# Antibody replacements against toxin HicA

The target is toxin HicA: MSRKPPVLKARELMAVLNKLGFRAIRQKGSHVFFQHGDGRSTLVPVHGGEDIGRGLLRQILREIQISPEDFTDLL

The starting antibody Fv, with heavy (HC) and light (LC) chains each numbered sequentially: VH: EVQLVQSGAEVKKPGESLKISCKGSGYNFTRNLIGWVRQMPGKGLEWMGIIYPYDSYTRYSPSFQGQVTISADKSITTAYLQWSSLKASDTAMYYCARWNVFTGYDYWGQGTLVTVSS VL: DIVMTQTPLSSPVTLGQPASISCRSSQSLLDELGNNYLSWLQQRPGQPPRLLIYDASTRASGVPDRFSGSGAGTDFTLKISRVEAEDVGVYYCMQNDIYPFTFGGGTKVEIK

Predicted starting complex, target first:
Amino acid sequence: MSRKPPVLKARELMAVLNKLGFRAIRQKGSHVFFQHGDGRSTLVPVHGGEDIGRGLLRQILREIQISPEDFTDLL
Amino acid sequence: EVQLVQSGAEVKKPGESLKISCKGSGYNFTRNLIGWVRQMPGKGLEWMGIIYPYDSYTRYSPSFQGQVTISADKSITTAYLQWSSLKASDTAMYYCARWNVFTGYDYWGQGTLVTVSS
Amino acid sequence: DIVMTQTPLSSPVTLGQPASISCRSSQSLLDELGNNYLSWLQQRPGQPPRLLIYDASTRASGVPDRFSGSGAGTDFTLKISRVEAEDVGVYYCMQNDIYPFTFGGGTKVEIK
């Protein structure tokens, strides 16, 4: 079975969230809750140092309403 | 504006080596994969392989494994496709494309025509 | 390898009439979160490919709304609601889920 393409680490995603004005406001177990002053929010899993999968990353970006292009520019 | 600018057309003889380039600009080159696609004259698209410039992680289509080398130099935001010994059957148009985990291949280079003839 | 099968091979259409292109994958491109790793590309004569649709149904920036994608899992359709002269070219579906990435064989759209 062929491997899926690599994606980014949770730390890299959290760095972009900070650049976009999201703040880590709570951590519950292996998940960090991020919120922006305009009410947007998302939950980032940080367990085990594993990569954020493509599907989960896409869902997170949808929740924070940022395009793939804008996200990539901030990496 | 994202741009992928490829090196110019090549006319080569069988057995010669060749390295063609694809320079990315207007985006984070190191955090986006670059793929190479072959189009033989009058034919469809064939995926050759992909590289992640961040760590040079590389995957090849089984059809091209051992036939070409894909590499990147992130200091000059450039990806490469190279042959150690060209064959006449390598005559084709070669495209580089930026692979984005969300959109797939969203930006394409203009192509590099490689002609290999005796 | 995931096999991508396009039909028809050629689609001659009258200007202003719709065109429909089918793509089938040999296995599902749908993940557990509802994403479909299927793209549609357009290649006009003499030009490089251009992304039209990603995630099965999302139009890329700058793509006219006469292009629409639908389907999920293994069956996908690209529709052009009213074919214009600039739509002449070859259209490819592509899966971007599992290596090696693979393309359909292409569908040539031409004006009759």

All structures here are predicted, and every change in binding is computed from them rather than measured.

## 1. LC Pro100Leu

Q: What happens when LC Pro100Leu removes a rigid proline from CDR-L3?

A: The mutant ranks lower than the starting design, which remains the template. Neither has a reliable placement on HicA, so contacts cannot explain the drop.

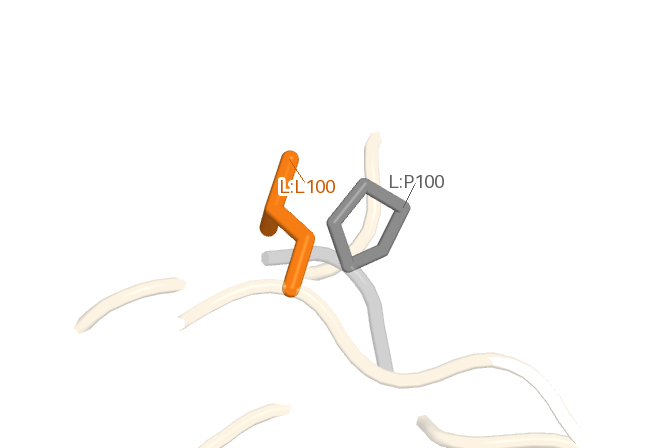
LC Pro100Leu, with the old binder laid onto the new pose, the old side chain gray and the new one orange; target residues, blue in close-ups, are too distant to appear. Throughout, dashed lines are the polar contacts of just the one model drawn; some don't hold up in repeat predictions, and the text doesn't count them.

## 2. HC Tyr57Trp

Q: How does a larger aromatic side chain in CDR-H2, HC Tyr57Trp, fare?

A: It is predicted to impair binding. The pose is uncertain with either residue, leaving the cause unknown. Tyrosine stays.

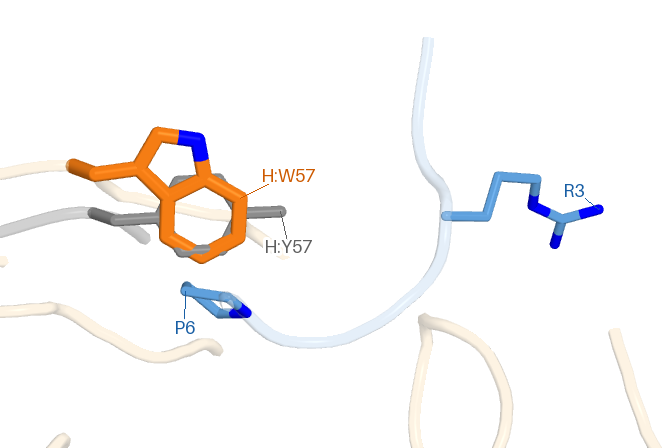
HC Tyr57Trp with target Arg3 and Pro6.

## 3. HC Arg98Gln

Q: What about removing a positive charge from CDR-H3 with HC Arg98Gln?

A: This replacement is predicted to be harmful and is dropped. Without a dependable pose, the loss cannot be traced to any contact.

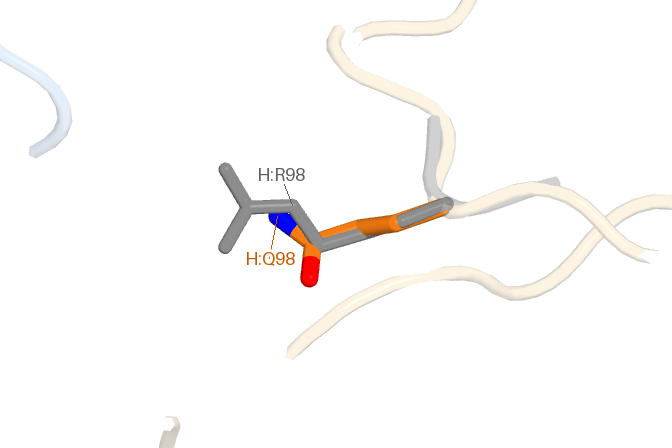
HC Arg98Gln, with the old binder laid onto the new pose and no target residue near enough to draw.

## 4. HC Asn28Arg + LC Asp97Gly

Q: HC Asn28Arg + LC Asp97Gly adds a positive charge to CDR-H1 and takes a negative one from CDR-L3. What follows?

A: The pair underperforms in silico and is set aside. The interface remains unresolved, and the two effects cannot be separated.

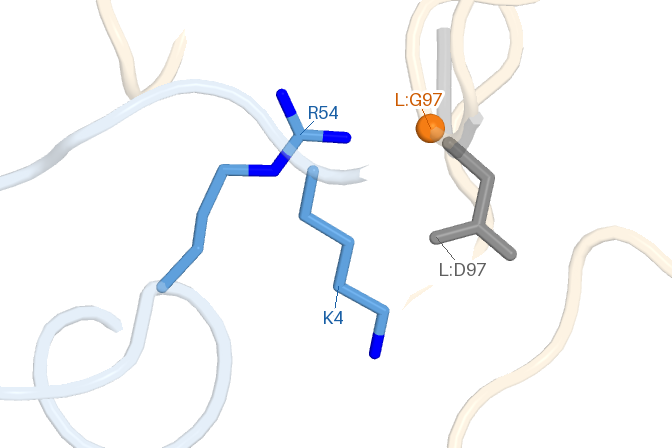
LC Asp97Gly with target Lys4 and Arg54.

## 5. HC Arg31Ser

Q: Where does HC Arg31Ser, which puts a small neutral residue in CDR-H1, rank?

A: Lower than the template, so arginine stays. Neither modelled complex is certain enough to say why.

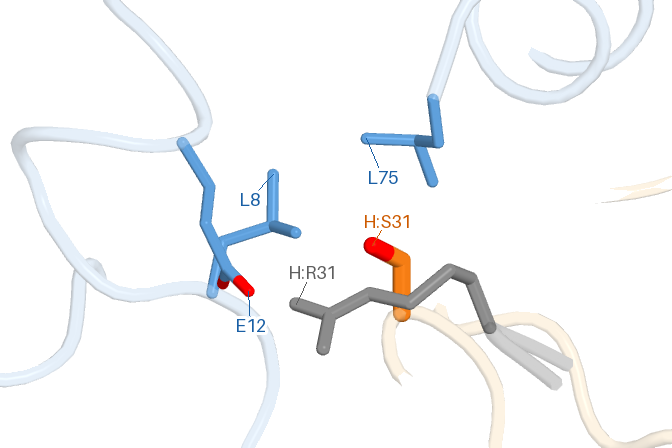
HC Arg31Ser with target Leu8, Glu12 and Leu75.

## 6. HC Asn100Trp + HC Phe102Ser

Q: Suppose HC Asn100Trp + HC Phe102Ser shifts aromatic bulk along CDR-H3. What then?

A: The combination is predicted to impair binding and is discarded. There is still no settled pose from which to judge either replacement.

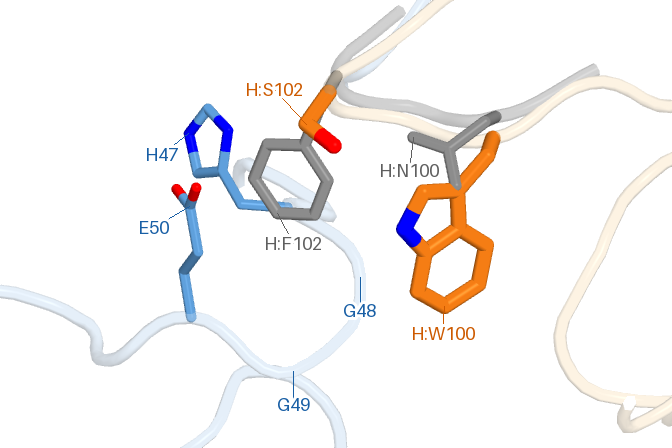
HC Asn100Trp + HC Phe102Ser, with the old binder laid onto the new pose, beside target His47, Gly48, Gly49 and Glu50.

## 7. LC Leu33Tyr + LC Asn35Ile

Q: How does CDR-L1 take an aromatic ring and a branched hydrocarbon, LC Leu33Tyr + LC Asn35Ile?

A: The mutant ranks higher and becomes the template. A credible pose now appears, in which LC Tyr33 lies against target Gly55 and Leu56, and LC Ile35 against target Arg58.

Glycine leaves room on a helix for a flat ring, and arginine's hydrocarbon stem can accept a nonpolar neighbour. Either fit may contribute, but neither replacement is tested alone.

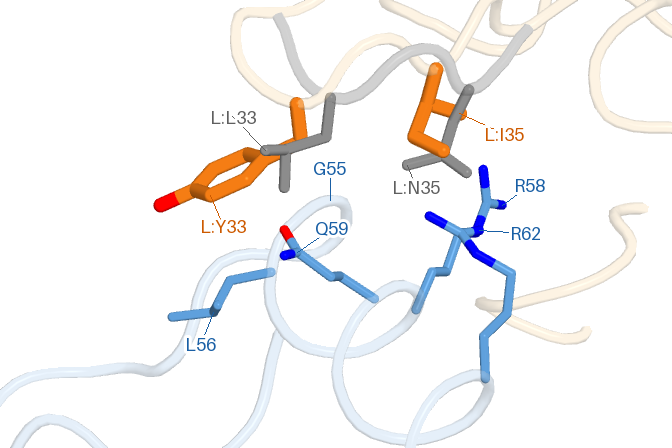
LC Leu33Tyr + LC Asn35Ile with target Gly55, Leu56, Arg58, Gln59 and Arg62.

## 8. HC Val101Asp

Q: What does a negative charge in CDR-H3, HC Val101Asp, do?

A: It is predicted to be very harmful, and valine stays. HC Val101 rests against target Arg54 while its backbone hydrogen-bonds to target Arg58. With aspartate, the pose becomes uncertain.

Nearby arginines do not guarantee a home for an acid. This position probably needs nonpolar packing, and burying a carboxylate is costly unless its partners are well aligned.

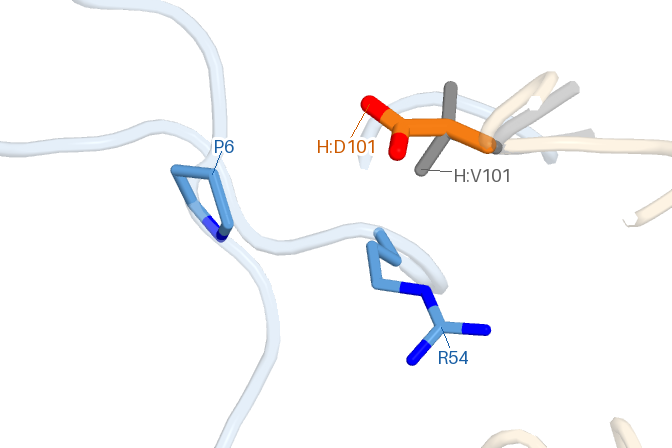
HC Val101Asp with target Pro6 and Arg54.

## 9. HC Asn28Phe + LC Asp31Thr

Q: How does HC Asn28Phe + LC Asp31Thr, altering CDR-H1 and CDR-L1, compare?

A: It ranks far lower and is not kept. In the template, HC Asn28 hydrogen-bonds to the backbone of target Thr72, whereas LC Asp31 only grazes target Gly55. The mutant cannot be placed reliably. Phenylalanine's side chain cannot make that hydrogen bond, a plausible cause, though the threonine may also matter.

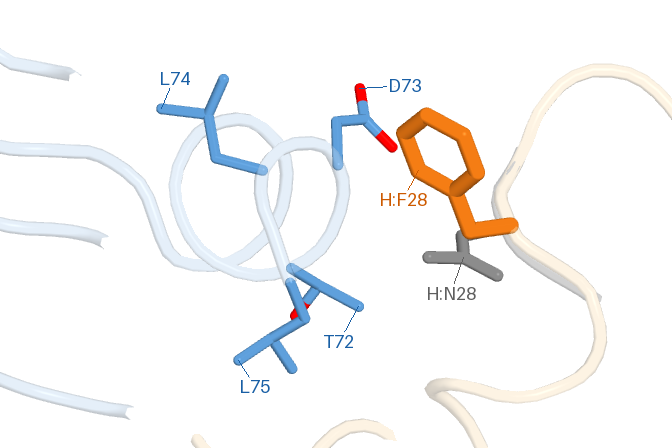
HC Asn28Phe, laid onto the earlier design's pose, with target Thr72, Asp73, Leu74 and Leu75.

## 10. HC Arg31Lys + LC Ile98Asp

Q: HC Arg31Lys + LC Ile98Asp conserves a charge in CDR-H1 and adds one in CDR-L3. What is the effect?

A: The pair is predicted to impair binding severely, so the template stands. HC Arg31 forms a salt bridge with target Glu12 and leans on target Leu75, while LC Ile98 lies along target Arg3 and Lys4. The mutant has no clear pose. Lysine may lack arginine's reach, or aspartate may be a poor partner for the stems of those basic side chains.

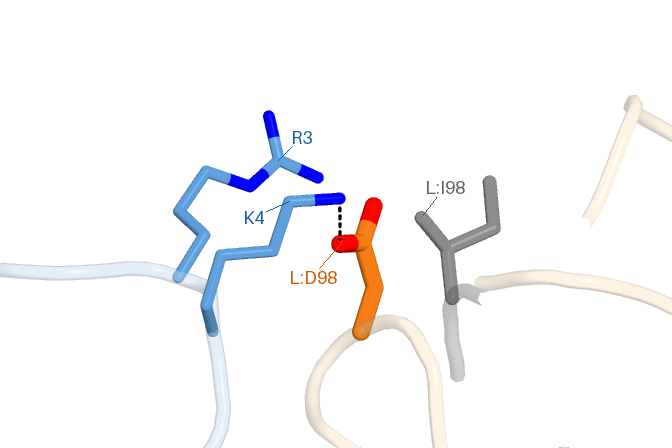
LC Ile98Asp with target Arg3 and Lys4.

## 11. HC Arg31Tyr + LC Tyr99Ser

Q: What if CDR-H1 gains a tyrosine and CDR-L3 gives one up, as in HC Arg31Tyr + LC Tyr99Ser?

A: This mutant greatly underperforms in silico and is dropped. In the template, LC Tyr99 covers target Arg3, Lys4 and Pro5, and its backbone hydrogen-bonds with that arginine. Serine offers much less surface, and tyrosine at HC 31 cannot keep the salt bridge to target Glu12. Either loss could explain why the pose is no longer dependable.

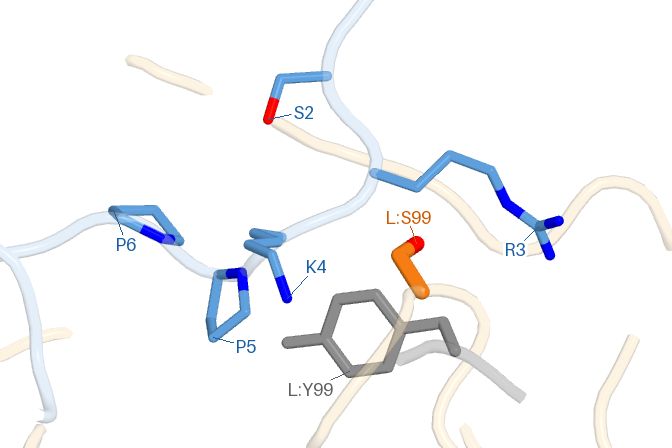
LC Tyr99Ser with target Ser2, Arg3, Lys4, Pro5 and Pro6.

## 12. HC Arg31Tyr + HC Phe102Arg

Q: And HC Arg31Tyr + HC Phe102Arg, which moves a positive charge from CDR-H1 to CDR-H3?

A: It ranks far lower, leaving the template unchanged. HC Phe102 nestles among target Leu57, Arg58, Leu61, Pro68 and Phe71, with a backbone hydrogen bond to that arginine. The mutant's placement is unresolved. A charge probably suits this largely hydrophobic patch poorly, but HC Arg31 is lost too, so the cause is not isolated.

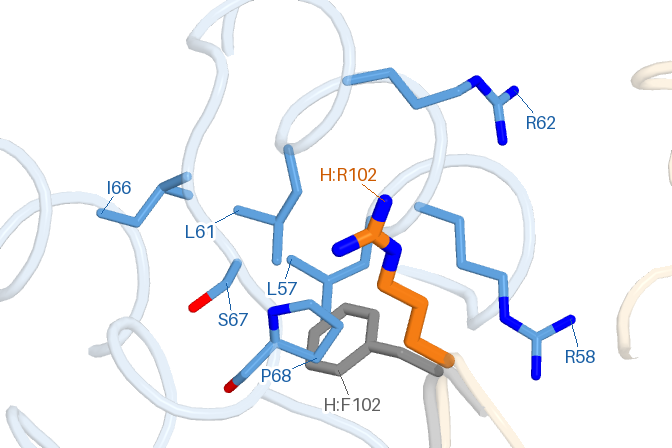
HC Phe102Arg, laid onto the earlier design's pose, with target residues including Leu57, Arg58, Leu61 and Pro68.

## 13. LC Asn96Asp

Q: What comes of turning an amide into an acid in CDR-L3, LC Asn96Asp?

A: It is predicted to improve binding greatly, giving a new template. LC Asn96 hydrogen-bonds through its backbone to target Arg54. Aspartate keeps that bond and adds a salt bridge, and the backbone of HC Val101 gains a hydrogen bond to the same arginine.

The likely advantage is a complementary charge, added with almost no change of shape at an already polar position.

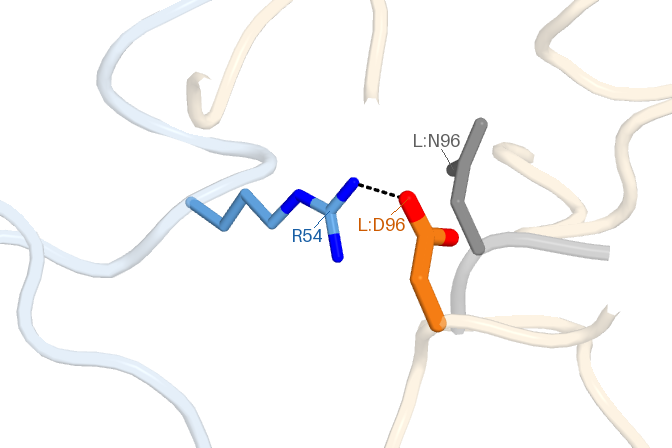
LC Asn96Asp with target Arg54.

## 14. HC Tyr57Asp + HC Val101Phe

Q: HC Tyr57Asp + HC Val101Phe removes a ring from CDR-H2 and adds one to CDR-H3. How does it fare?

A: It outperforms the template in silico and takes its place. HC Tyr57 touches target Pro6, whereas aspartate makes no lasting contact. At HC 101, valine's packing against target Val7 and Arg54 gives way to phenylalanine's against target Pro6 and Leu8. The backbone hydrogen bond to target Arg58 survives, but that to target Arg54 goes.

Elsewhere, new hydrogen bonds join the HC Asn28 backbone to target Asp73, HC Arg59 to the target Ser2 backbone, and HC Asn100 to target Thr72. HC Phe102 stops packing against target Arg58. The larger residue at HC 101 may fill nonpolar space better, but neither replacement can take sole credit.

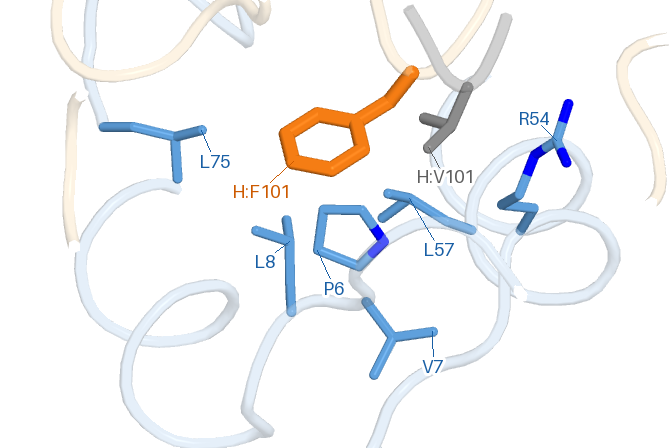
HC Val101Phe with target Pro6, Val7, Leu8, Arg54, Leu57 and Leu75.

## 15. HC Phe102Asp + LC Asp31Thr

Q: What results when HC Phe102Asp + LC Asp31Thr adds an acid to CDR-H3 and removes one from CDR-L1?

A: The pair is predicted to be very harmful and is not adopted. HC Phe102 sits against target Leu57, Leu61, Pro68 and Phe71, while LC Asp31 merely brushes target Gly55. No trustworthy pose remains after the change. Charge in the hydrophobic patch is a likely cause, although both mutants carrying LC Asp31Thr rank far lower, so it cannot be assumed harmless.

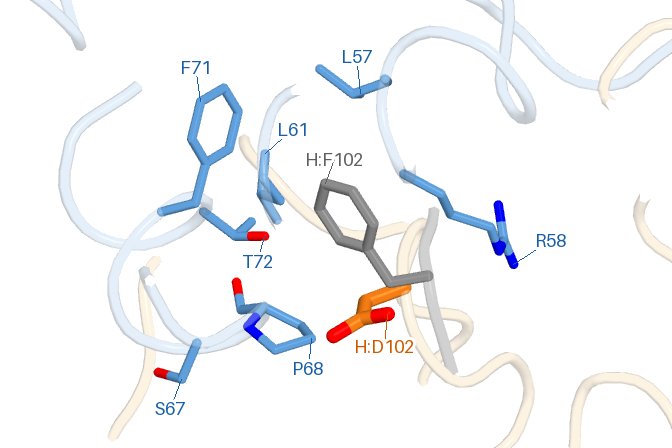
HC Phe102Asp, laid onto the earlier design's pose, with target residues including Leu57, Leu61, Pro68 and Phe71.

## What HicA wants from a binder

The best design ranks far higher than the start and has a confidently predicted interface. It carries HC Tyr57Asp + HC Val101Phe + LC Leu33Tyr + LC Asn35Ile + LC Asn96Asp.

Its sequence: VH: EVQLVQSGAEVKKPGESLKISCKGSGYNFTRNLIGWVRQMPGKGLEWMGIIYPYDSDTRYSPSFQGQVTISADKSITTAYLQWSSLKASDTAMYYCARWNFFTGYDYWGQGTLVTVSS VL: DIVMTQTPLSSPVTLGQPASISCRSSQSLLDEYGINYLSWLQQRPGQPPRLLIYDASTRASGVPDRFSGSGAGTDFTLKISRVEAEDVGVYYCMQDDIYPFTFGGGTKVEIK

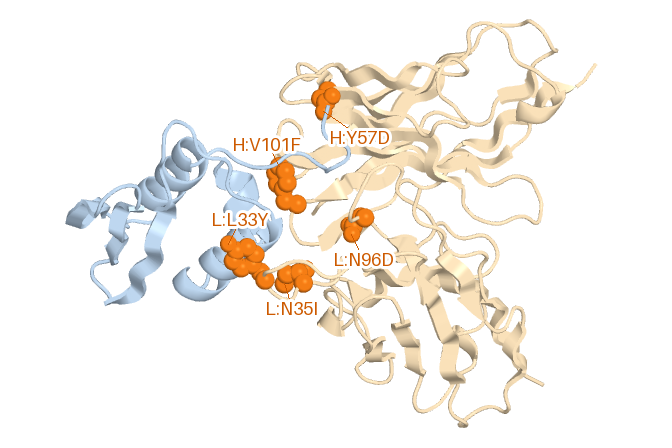
The whole final complex, with the target pale blue, the binder pale orange and side chains that differ from the start as orange spheres.

The predictions favor a hydrophobic CDR-H3, with HC Phe101 against target Pro6 and Leu8, and HC Phe102 among target Leu57, Leu61, Pro68 and Phe71. They also favor an aromatic LC 33 together with a nonpolar LC 35, along target Gly55, Leu56 and Arg58.

Around this core, the model pairs opposite charges. LC Asp96 with target Arg54 has the clearest support. LC Asp55 meets target Arg58, LC Asp97 target Lys4, HC Arg31 target Glu12, and HC Arg98 target Glu69. Bulky LC Ile98 and LC Tyr99 hold the target's N-terminal segment, and polar HC Asn28 bonds to target Thr72 and Asp73.

The predictions disfavor an acid at HC 101 and the loss of arginine at HC 31 or HC 98. With less certainty, since these come only in pairs, they also disfavor charged or small polar residues at HC 102 and stripping bulk from LC 98 or LC 99. Added charge appears to pay where it meets a partner without displacing nonpolar packing.